# Substitutions in a minibinder against a Bacillaceae HPr family phosphocarrier protein

Target, an HPr family phosphocarrier protein from Bacillaceae: MLISRVIVSLPRGLQSAKNTVDFVTIASSFASEITITYKDVTSRMEIMEIMDLNVKKGQEITIIANGTDEQKALYFLKGFLLGDKGLGDNYKKFNAC

Starting minibinder, 80 residues: PSKKQKRLAKKVKKFAKKISAIAPLLSEDEFDALMDAFAEEIADEVSDDDMEYLKKAAKGAYGPIASAALYEIKQKKKAQ

Predicted structure:
């Protein structure tokens, strides 16, 4: 189990449908169980739960990853939230079939 | 699940599949606008019981996009 904090740098945060879909889609490509915590509210990788959190740009969340690929999962998820488009695309190359 | 619920689930799945196919070509604004337009189109048909079924049905292929569409439907219902 790994726990990491990250400031969401996406212009629309995790409030937009596109950002939230991308975030959950990246998370779903890993075997690890992933949850996030925002203001003491814990959310699964469920679109409706995450969108209800209303996480804005500049706000901090905690990502919890538990599984065989937990370190890789955190690496890509944090990169995505920090606005690293190149990093976000690389997960596709690892998991493409 | 009712006949109506199966029809609604099929509509959501078809929409999510179409969006998934063109998503790399869409801007954030275009993606969000399409989600909003779909939700606007069908929100009046979706009861609270229908919504609970659709959430479970959205776990298949295109699940994240389907779930986002359901969120927008839920928001349209609240606004009414």
């Amino acid at each position: 189990m790994l726990i990491s904090r990250v400031i969401v740098s996406l212009p629309r945060g995790l409030q937009s449908a596109k950002n939230t879909v991308d975030f959950v889609t990246i998370a779903s490509s890993f075997a690890s169980e992933i949850t996030i915590t925002y203001k003491d509210v814990t959310s699964r990788m469920e679109i409706m739960e995450i969108m209800d959190l209303n996480v804005k740009k500049g706000q901090e969340i905690t990502i919890i990853a538990n599984g065989t690929d937990e370190q890789k999962a955190l690496y890509f998820l944090k990169g995505f939230l920090l606005g690293d488009k190149g990093l976000g695309d690389n997960y596709k190359k690892f998991n493409a079939c | 699940p009712s006949k109506k619920q199966k029809r609604l689930a099929k509509k959501v799945k078809k929409f999510a599949k179409k969006i998934s196919a063109i998503a790399p070509l869409l801007s954030e604004d275009e993606f969000d606008a399409l989600m909003d337009a779909f939700a606007e189109e069908i929100a009046d048909e979706v009861s609270d019981d229908d919504m609970e079924y659709l959430k479970k049905a959205a776990k298949g292929a295109y699940g994240p996009i389907a779930s986002a569409a359901l969120y927008e439907i839920k928001q349209k219902k609240k606004a009414q």

The site on the target was mostly helical. On one side, Arg12, Ala17, Lys18 and Val21 met binder helix 2. On the other, the hydrophobic Val24, Ile47, Met48 and Met51, together with the acidic Asp52, met binder helix 4.

All structures here were predicted, and every binding outcome was computed from them rather than measured. Each step was made on, and compared with, the baseline, meaning the best design up to that point.

## 1. p.Met35Tyr and p.Tyr71Asn

Binder Met35, in helix 2, grazed target Ala17. Binder Tyr71, in helix 4, lay against target Met48 and Met51 and hydrogen-bonded to Asp52. The pair of substitutions was predicted to be a large regression from the baseline. The variant could not be placed reliably on the target, and this step could not separate the two changes. Neither was kept.

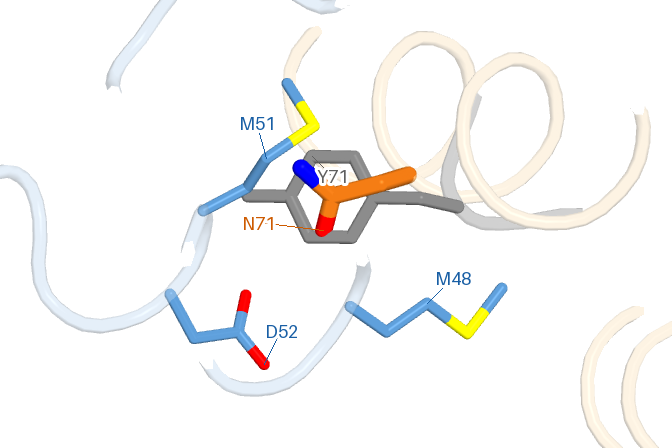
Binder p.Tyr71Asn is shown with the old side chain in gray, the new one in orange, and target Met48, Met51 and Asp52 in blue. Only one of the repeated predictions is pictured each time, with dashes for its possible hydrogen bonds; a bond that most other predictions lack is treated as absent in the text.

## 2. p.Tyr71Glu

Binder Tyr71 was replaced alone at its seat on target Met48, Met51 and Asp52. With p.Tyr71Glu, predicted affinity fell sharply, and tyrosine stayed. No dependable binding geometry emerged. Glutamate probably gave up the ring's cover of the methionines while bringing a negative charge near Asp52.

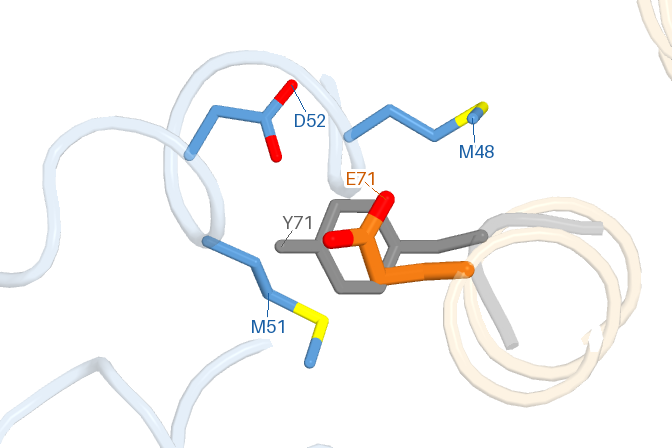
Binder p.Tyr71Glu is shown with target Met48, Met51 and Asp52.

## 3. p.Pro64Leu

Binder Pro64, in helix 4, rested on target Val24 and Ile47. The p.Pro64Leu variant was expected to bind far more weakly than the baseline and was dropped. Its placement was uncertain, so contacts could not explain the loss. A larger hydrophobic side chain was evidently no automatic gain beside hydrophobic target residues.

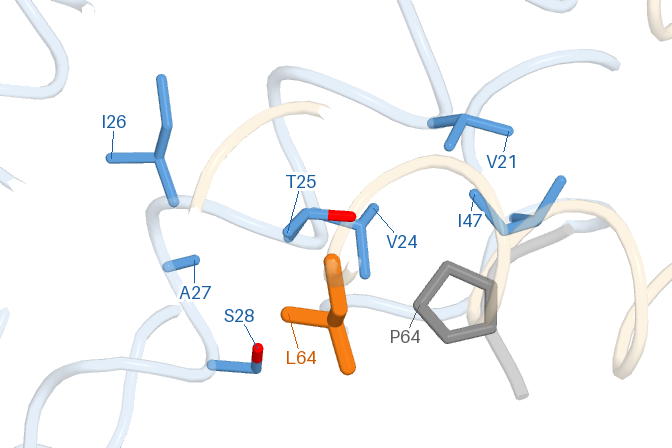
Binder p.Pro64Leu is overlaid on the earlier pose, near target Val21, Val24, Thr25 and Ile47.

## 4. p.Lys74Arg

Binder Lys74, in helix 4, leaned on target Met48 and formed a salt bridge with Asp52. The modelled effect of p.Lys74Arg was to improve binding, and the variant became the baseline. Arginine kept both interactions, while binder Tyr71 traded its hydrogen bond to Asp52 for a packing contact. The broad guanidinium group may have met the carboxylate at a better distance or angle.

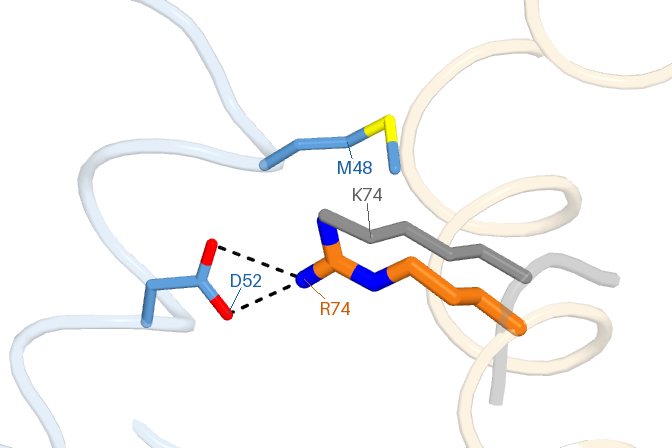
Binder p.Lys74Arg is shown with target Met48 and Asp52.

## 5. p.Pro64Lys

In the new baseline, binder Pro64 sat against target Ile47. The computed verdict on p.Pro64Lys was improved binding, and it was carried forward alongside Arg74. Lysine reached target Val24 and Thr25 as well as Ile47. It formed no salt bridge, so the gain plausibly came from its flexible carbon chain lying along that surface, with the charged tip free to stay in water.

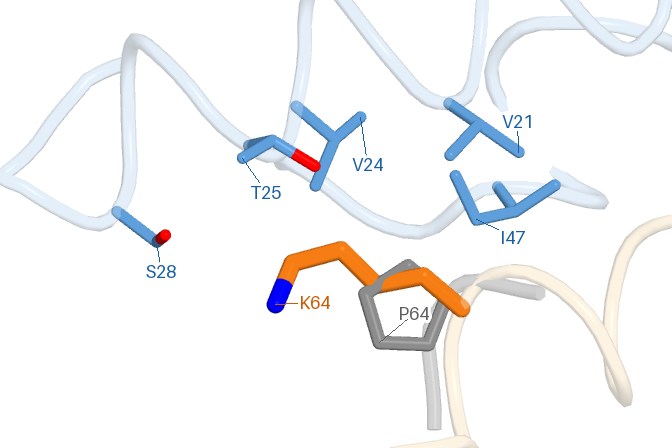
Binder p.Pro64Lys is shown with target Val21, Val24, Thr25, Ser28 and Ile47.

## 6. p.Ile65Leu and p.Arg74Glu

In helix 4, binder Ile65 brushed target Val21, while binder Arg74 contacted Met48 and paired with Asp52. The double variant was predicted to bind more loosely than the baseline and was set aside. Leu65 settled against Val21 and binder Met35 against target Ala17, but Glu74 lost the salt bridge and most of the Met48 contact. Binder Glu28 also lost a hydrogen bond to target Ser16. Charge reversal beside Asp52 was the likeliest cause, although it was not tested alone.

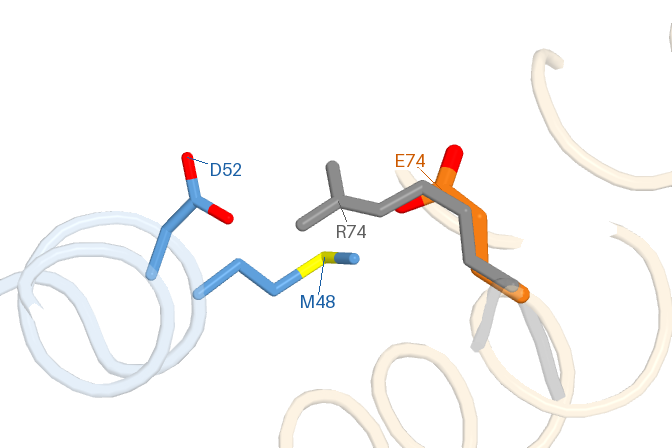
Binder p.Arg74Glu is shown with target Met48 and Asp52.

## 7. p.Lys6Leu

Binder Lys6, in helix 1, had no consistent contact with the target. The prediction for p.Lys6Leu was essentially no change from the baseline, and it was not adopted. Leucine did not engage the target either, which presumably explained why losing the charge mattered so little.

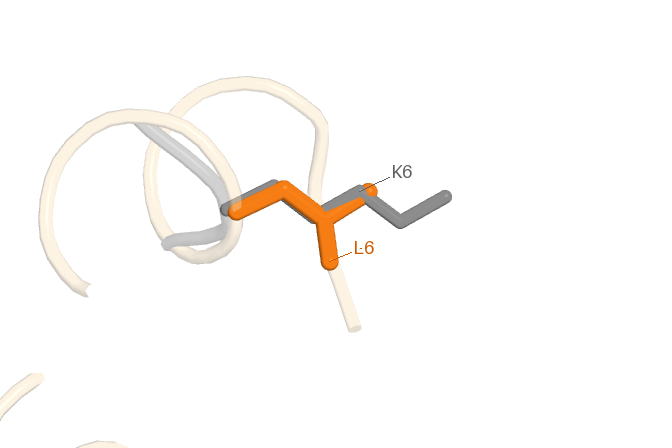
Binder p.Lys6Leu is shown with no target residue near enough to draw.

## 8. p.Ser67Val

Binder Ser67, in helix 4, nestled against target Ile47. With p.Ser67Val, computed affinity dropped steeply, so serine was retained. The binder shifted, leaving Val67 only skimming target Met48. Binder Ile65 now met target Ala17 and Lys18, and binder Ala68 met Ala17, while binder Glu28 lost its hold on target Ser16, Lys18 and Asn19. The branched valine may have been too bulky for the original arrangement.

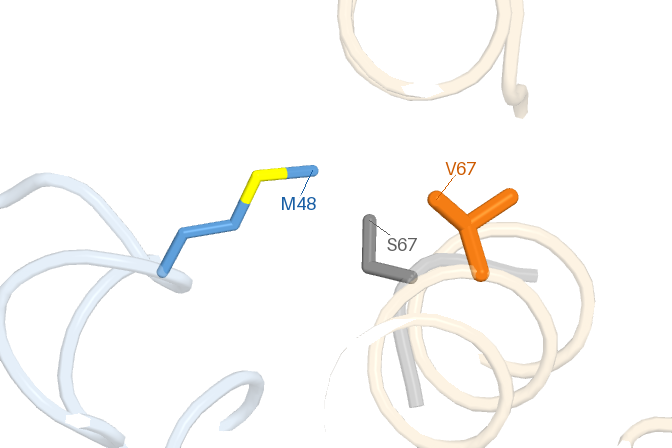
Binder p.Ser67Val is shown near target Met48, with the old binder overlaid on the new pose.

## 9. p.Tyr71Phe

Binder Tyr71 lay across target Met48, Met51 and Asp52, and this substitution removed only its hydroxyl. The variant was expected to bind on par with the baseline, which kept tyrosine. Phenylalanine covered the same residues, suggesting that the aromatic ring did most of the work.

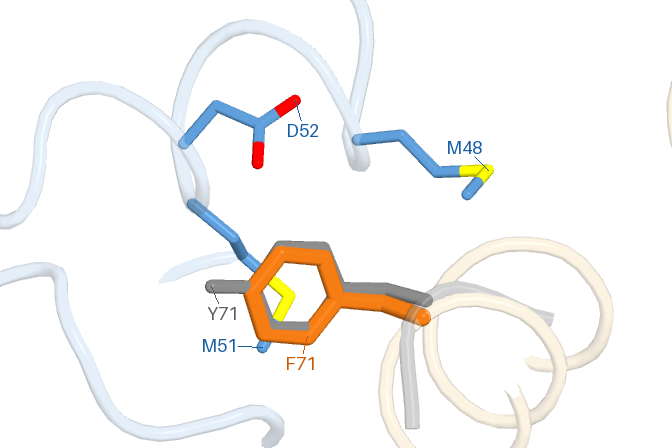
Binder p.Tyr71Phe is shown with target Met48, Met51 and Asp52.

## 10. p.Phe31Tyr and p.Tyr71Met

Binder Phe31, in helix 2, pressed on target Ala17 and Lys18, and binder Tyr71 on Met48, Met51 and Asp52. Together the substitutions greatly reduced modelled binding, and both were discarded. The new side chains kept the same partners, and binder Met35 gained contact with Ala17. However, binder Arg74 left Met48, and binder Glu28 lost its hydrogen bond to target Ser16. Flexible methionine may have been a poor stand-in for a flat ring, but the added hydroxyl at position 31 could also have contributed.

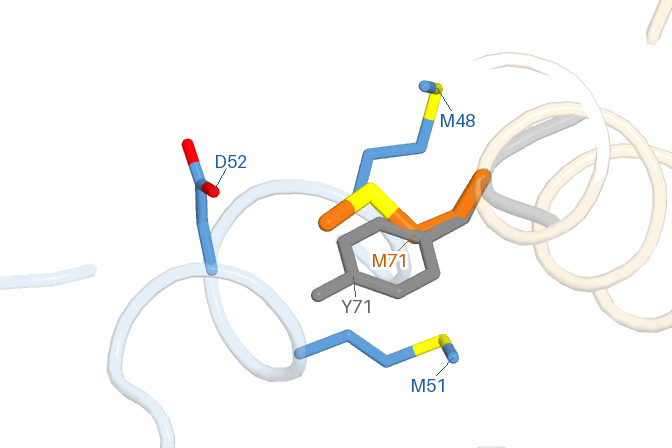
Binder p.Tyr71Met is shown with target Met48, Met51 and Asp52.

## 11. p.Tyr71Lys

A positive side chain replaced the binder ring that covered target Met48, Met51 and Asp52. The predicted verdict was greatly reduced binding, and the baseline stood. The variant had no trustworthy docked position. Any attraction to Asp52 apparently could not make up for the lost aromatic surface over the methionines.

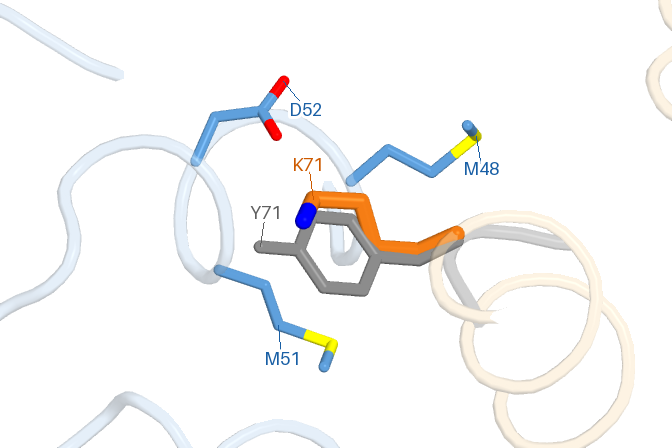
Binder p.Tyr71Lys is shown with target Met48, Met51 and Asp52.

## 12. p.Lys64Leu

Binder Lys64 ran along target Val24, Thr25 and Ile47. With leucine there, the binder was computed to be far looser than the baseline, and lysine remained. As in step 3, no reliable placement was found. Leucine's forked, nonpolar end may have suited this spot less than either compact proline or slender lysine.

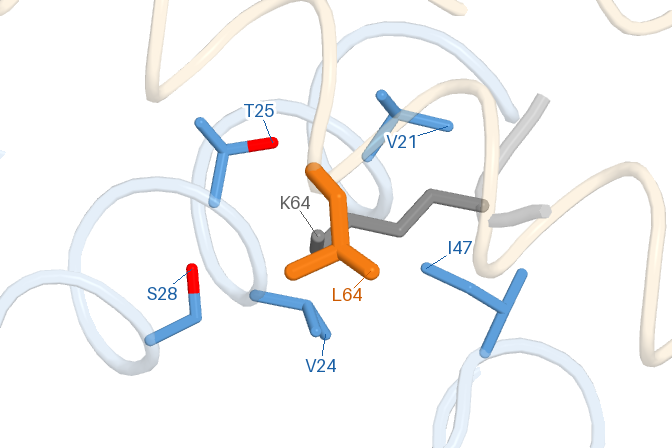
Binder p.Lys64Leu is overlaid on the earlier pose, near target Val21, Val24, Thr25, Ser28 and Ile47.

## 13. p.Ala68Thr

Binder Ala68, in helix 4, was in light contact with target Ala17, Val21, Ile47 and Met51. The substitution was a large predicted regression and was not kept. Threonine pressed on Ala17 and Val21, and binder Phe31 also met Val21, but binder Leu70 came away from target Met48 and binder Tyr71 from Asp52. Extra bulk in the middle of the interface probably disturbed the seating of helix 4.

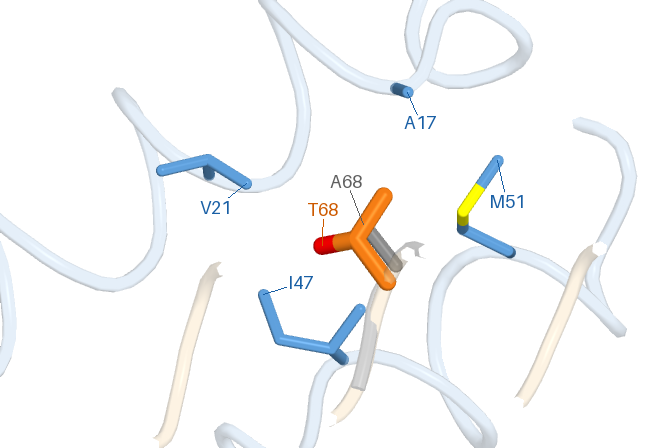
Binder p.Ala68Thr is shown with target Ala17, Val21, Ile47 and Met51.

## 14. p.Tyr71Asn

This substitution from step 1 now came alone, removing the binder ring from target Met48, Met51 and Asp52. Predicted affinity fell a long way, and the baseline was unchanged. Asparagine still reached the methionines but no longer Asp52. A small polar amide likely covered this hydrophobic patch poorly, and the loss needed no accompanying change at binder position 35.

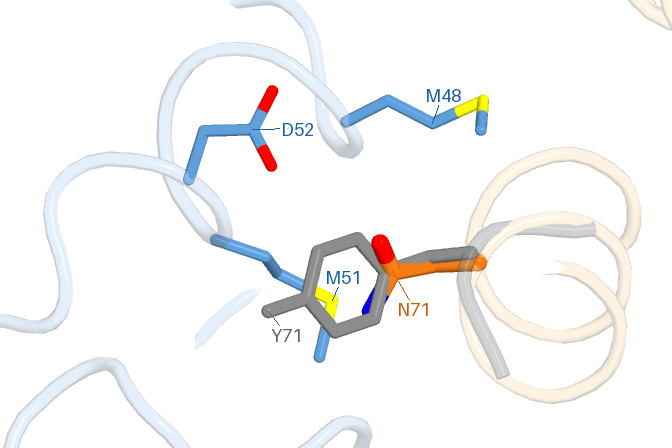
Binder p.Tyr71Asn is shown with target Met48, Met51 and Asp52.

## 15. p.Lys64Thr

Binder Lys64 contacted target Val24, Thr25 and Ile47. The p.Lys64Thr variant was expected to bind more weakly than the baseline and was dropped. Threonine kept Val24 and Ile47 but exchanged Thr25 for Val21. Binder Phe31 also gained Val21, while binder Leu70 lost target Met48. The short, branched side chain seemed to lack lysine's reach, though it cost less than leucine had.

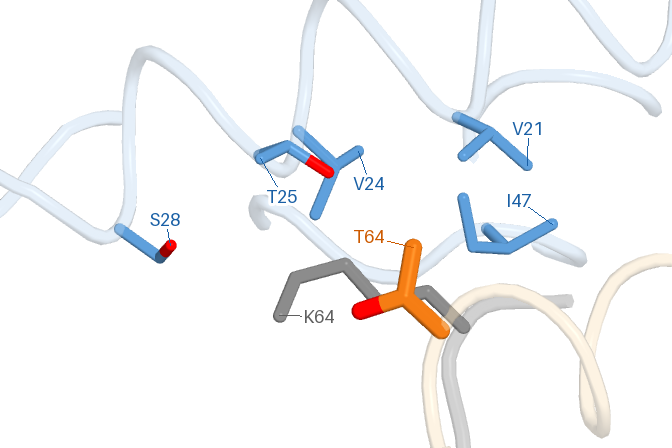
Binder p.Lys64Thr is shown with target Val21, Val24, Thr25, Ser28 and Ile47.

## 16. p.Asp32His

Binder Asp32, in helix 2, formed a salt bridge with target Arg12 and hydrogen bonds to the backbone of Ala17 and Lys18. The substitution did essentially nothing to modelled binding, and aspartate stayed. Histidine made no lasting target contact, and binder Glu28 lost its hydrogen bond to target Asn19. The contacts did not explain why these losses were tolerated.

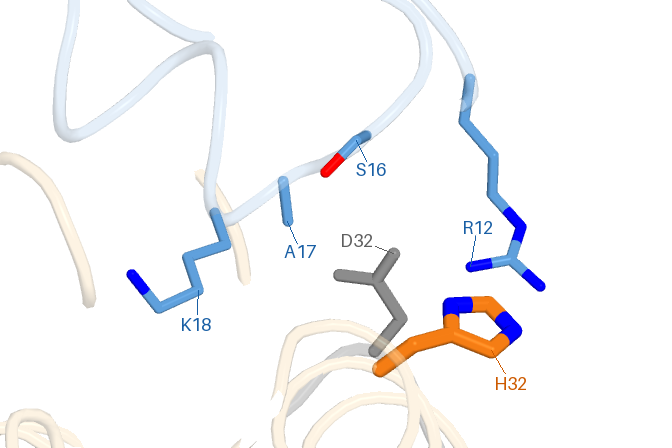
Binder p.Asp32His is shown with target Arg12, Ser16, Ala17 and Lys18.

## 17. p.Glu28Leu and p.Lys56Arg

Binder Glu28, in helix 2, lay against target Arg12 and Lys18 and hydrogen-bonded to Ser16 and Asn19. Binder Lys56, in helix 3, had no regular target partner. The computed verdict was improved binding, and both substitutions entered the baseline. Leu28 gave up the hydrogen bonds, kept Arg12 and Lys18, and added target Pro11, while binder Met35 closed on target Ala17. Arg56 made no persistent contact. Hydrophobic packing of leucine against the proline and the carbon stems of Arg12 and Lys18 was the more plausible source of the gain, but neither substitution was isolated.

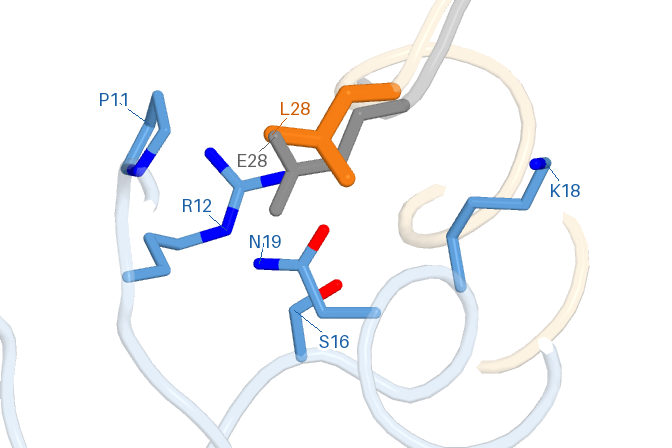
Binder p.Glu28Leu is shown with target Pro11, Arg12, Ser16, Lys18 and Asn19.

## The resulting design

The best design carried p.Glu28Leu, p.Lys56Arg, p.Pro64Lys and p.Lys74Arg. It was predicted to bind far better than the start, with a confidently modelled interface.

Final sequence: PSKKQKRLAKKVKKFAKKISAIAPLLSLDEFDALMDAFAEEIADEVSDDDMEYLKRAAKGAYGKIASAALYEIRQKKKAQ

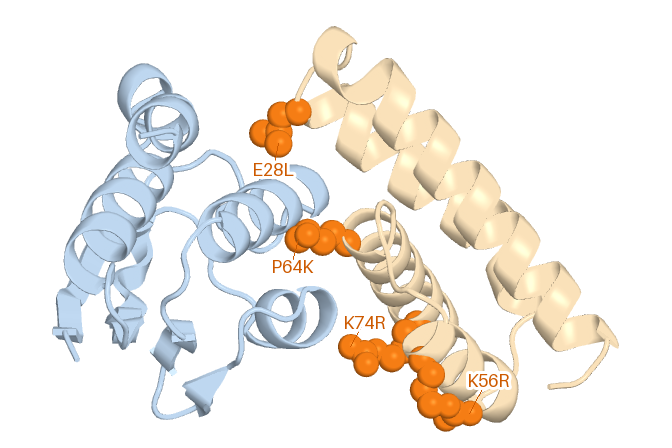
The final complex is shown with the target in pale blue, the binder in pale orange, and side chains that differ from the start as orange spheres.

## What this target wanted from a binder

The predictions favored a closely seated binder helix 4. They preferred an aromatic ring, tyrosine or phenylalanine, at position 71 over target Met48 and Met51, and arginine at 74 beside target Asp52. Lysine did best at 64, along target Val24, Thr25 and Ile47, and the small Ser67 and Ala68 were best left alone.

On binder helix 2, the favored design set Leu28 against target Pro11, Arg12 and Lys18, although that leucine was only tested together with Arg56. Binder Phe31 covered target Ala17 and Lys18. Binder Asp29 and Asp32 paired with target Arg12, though histidine was tolerated at 32.

The predictions argued against asparagine, glutamate or lysine at binder position 71, leucine or threonine at 64, and added branched bulk at 67 or 68. On the weaker evidence of paired substitutions, they also disfavored glutamate at 74 and methionine at 71.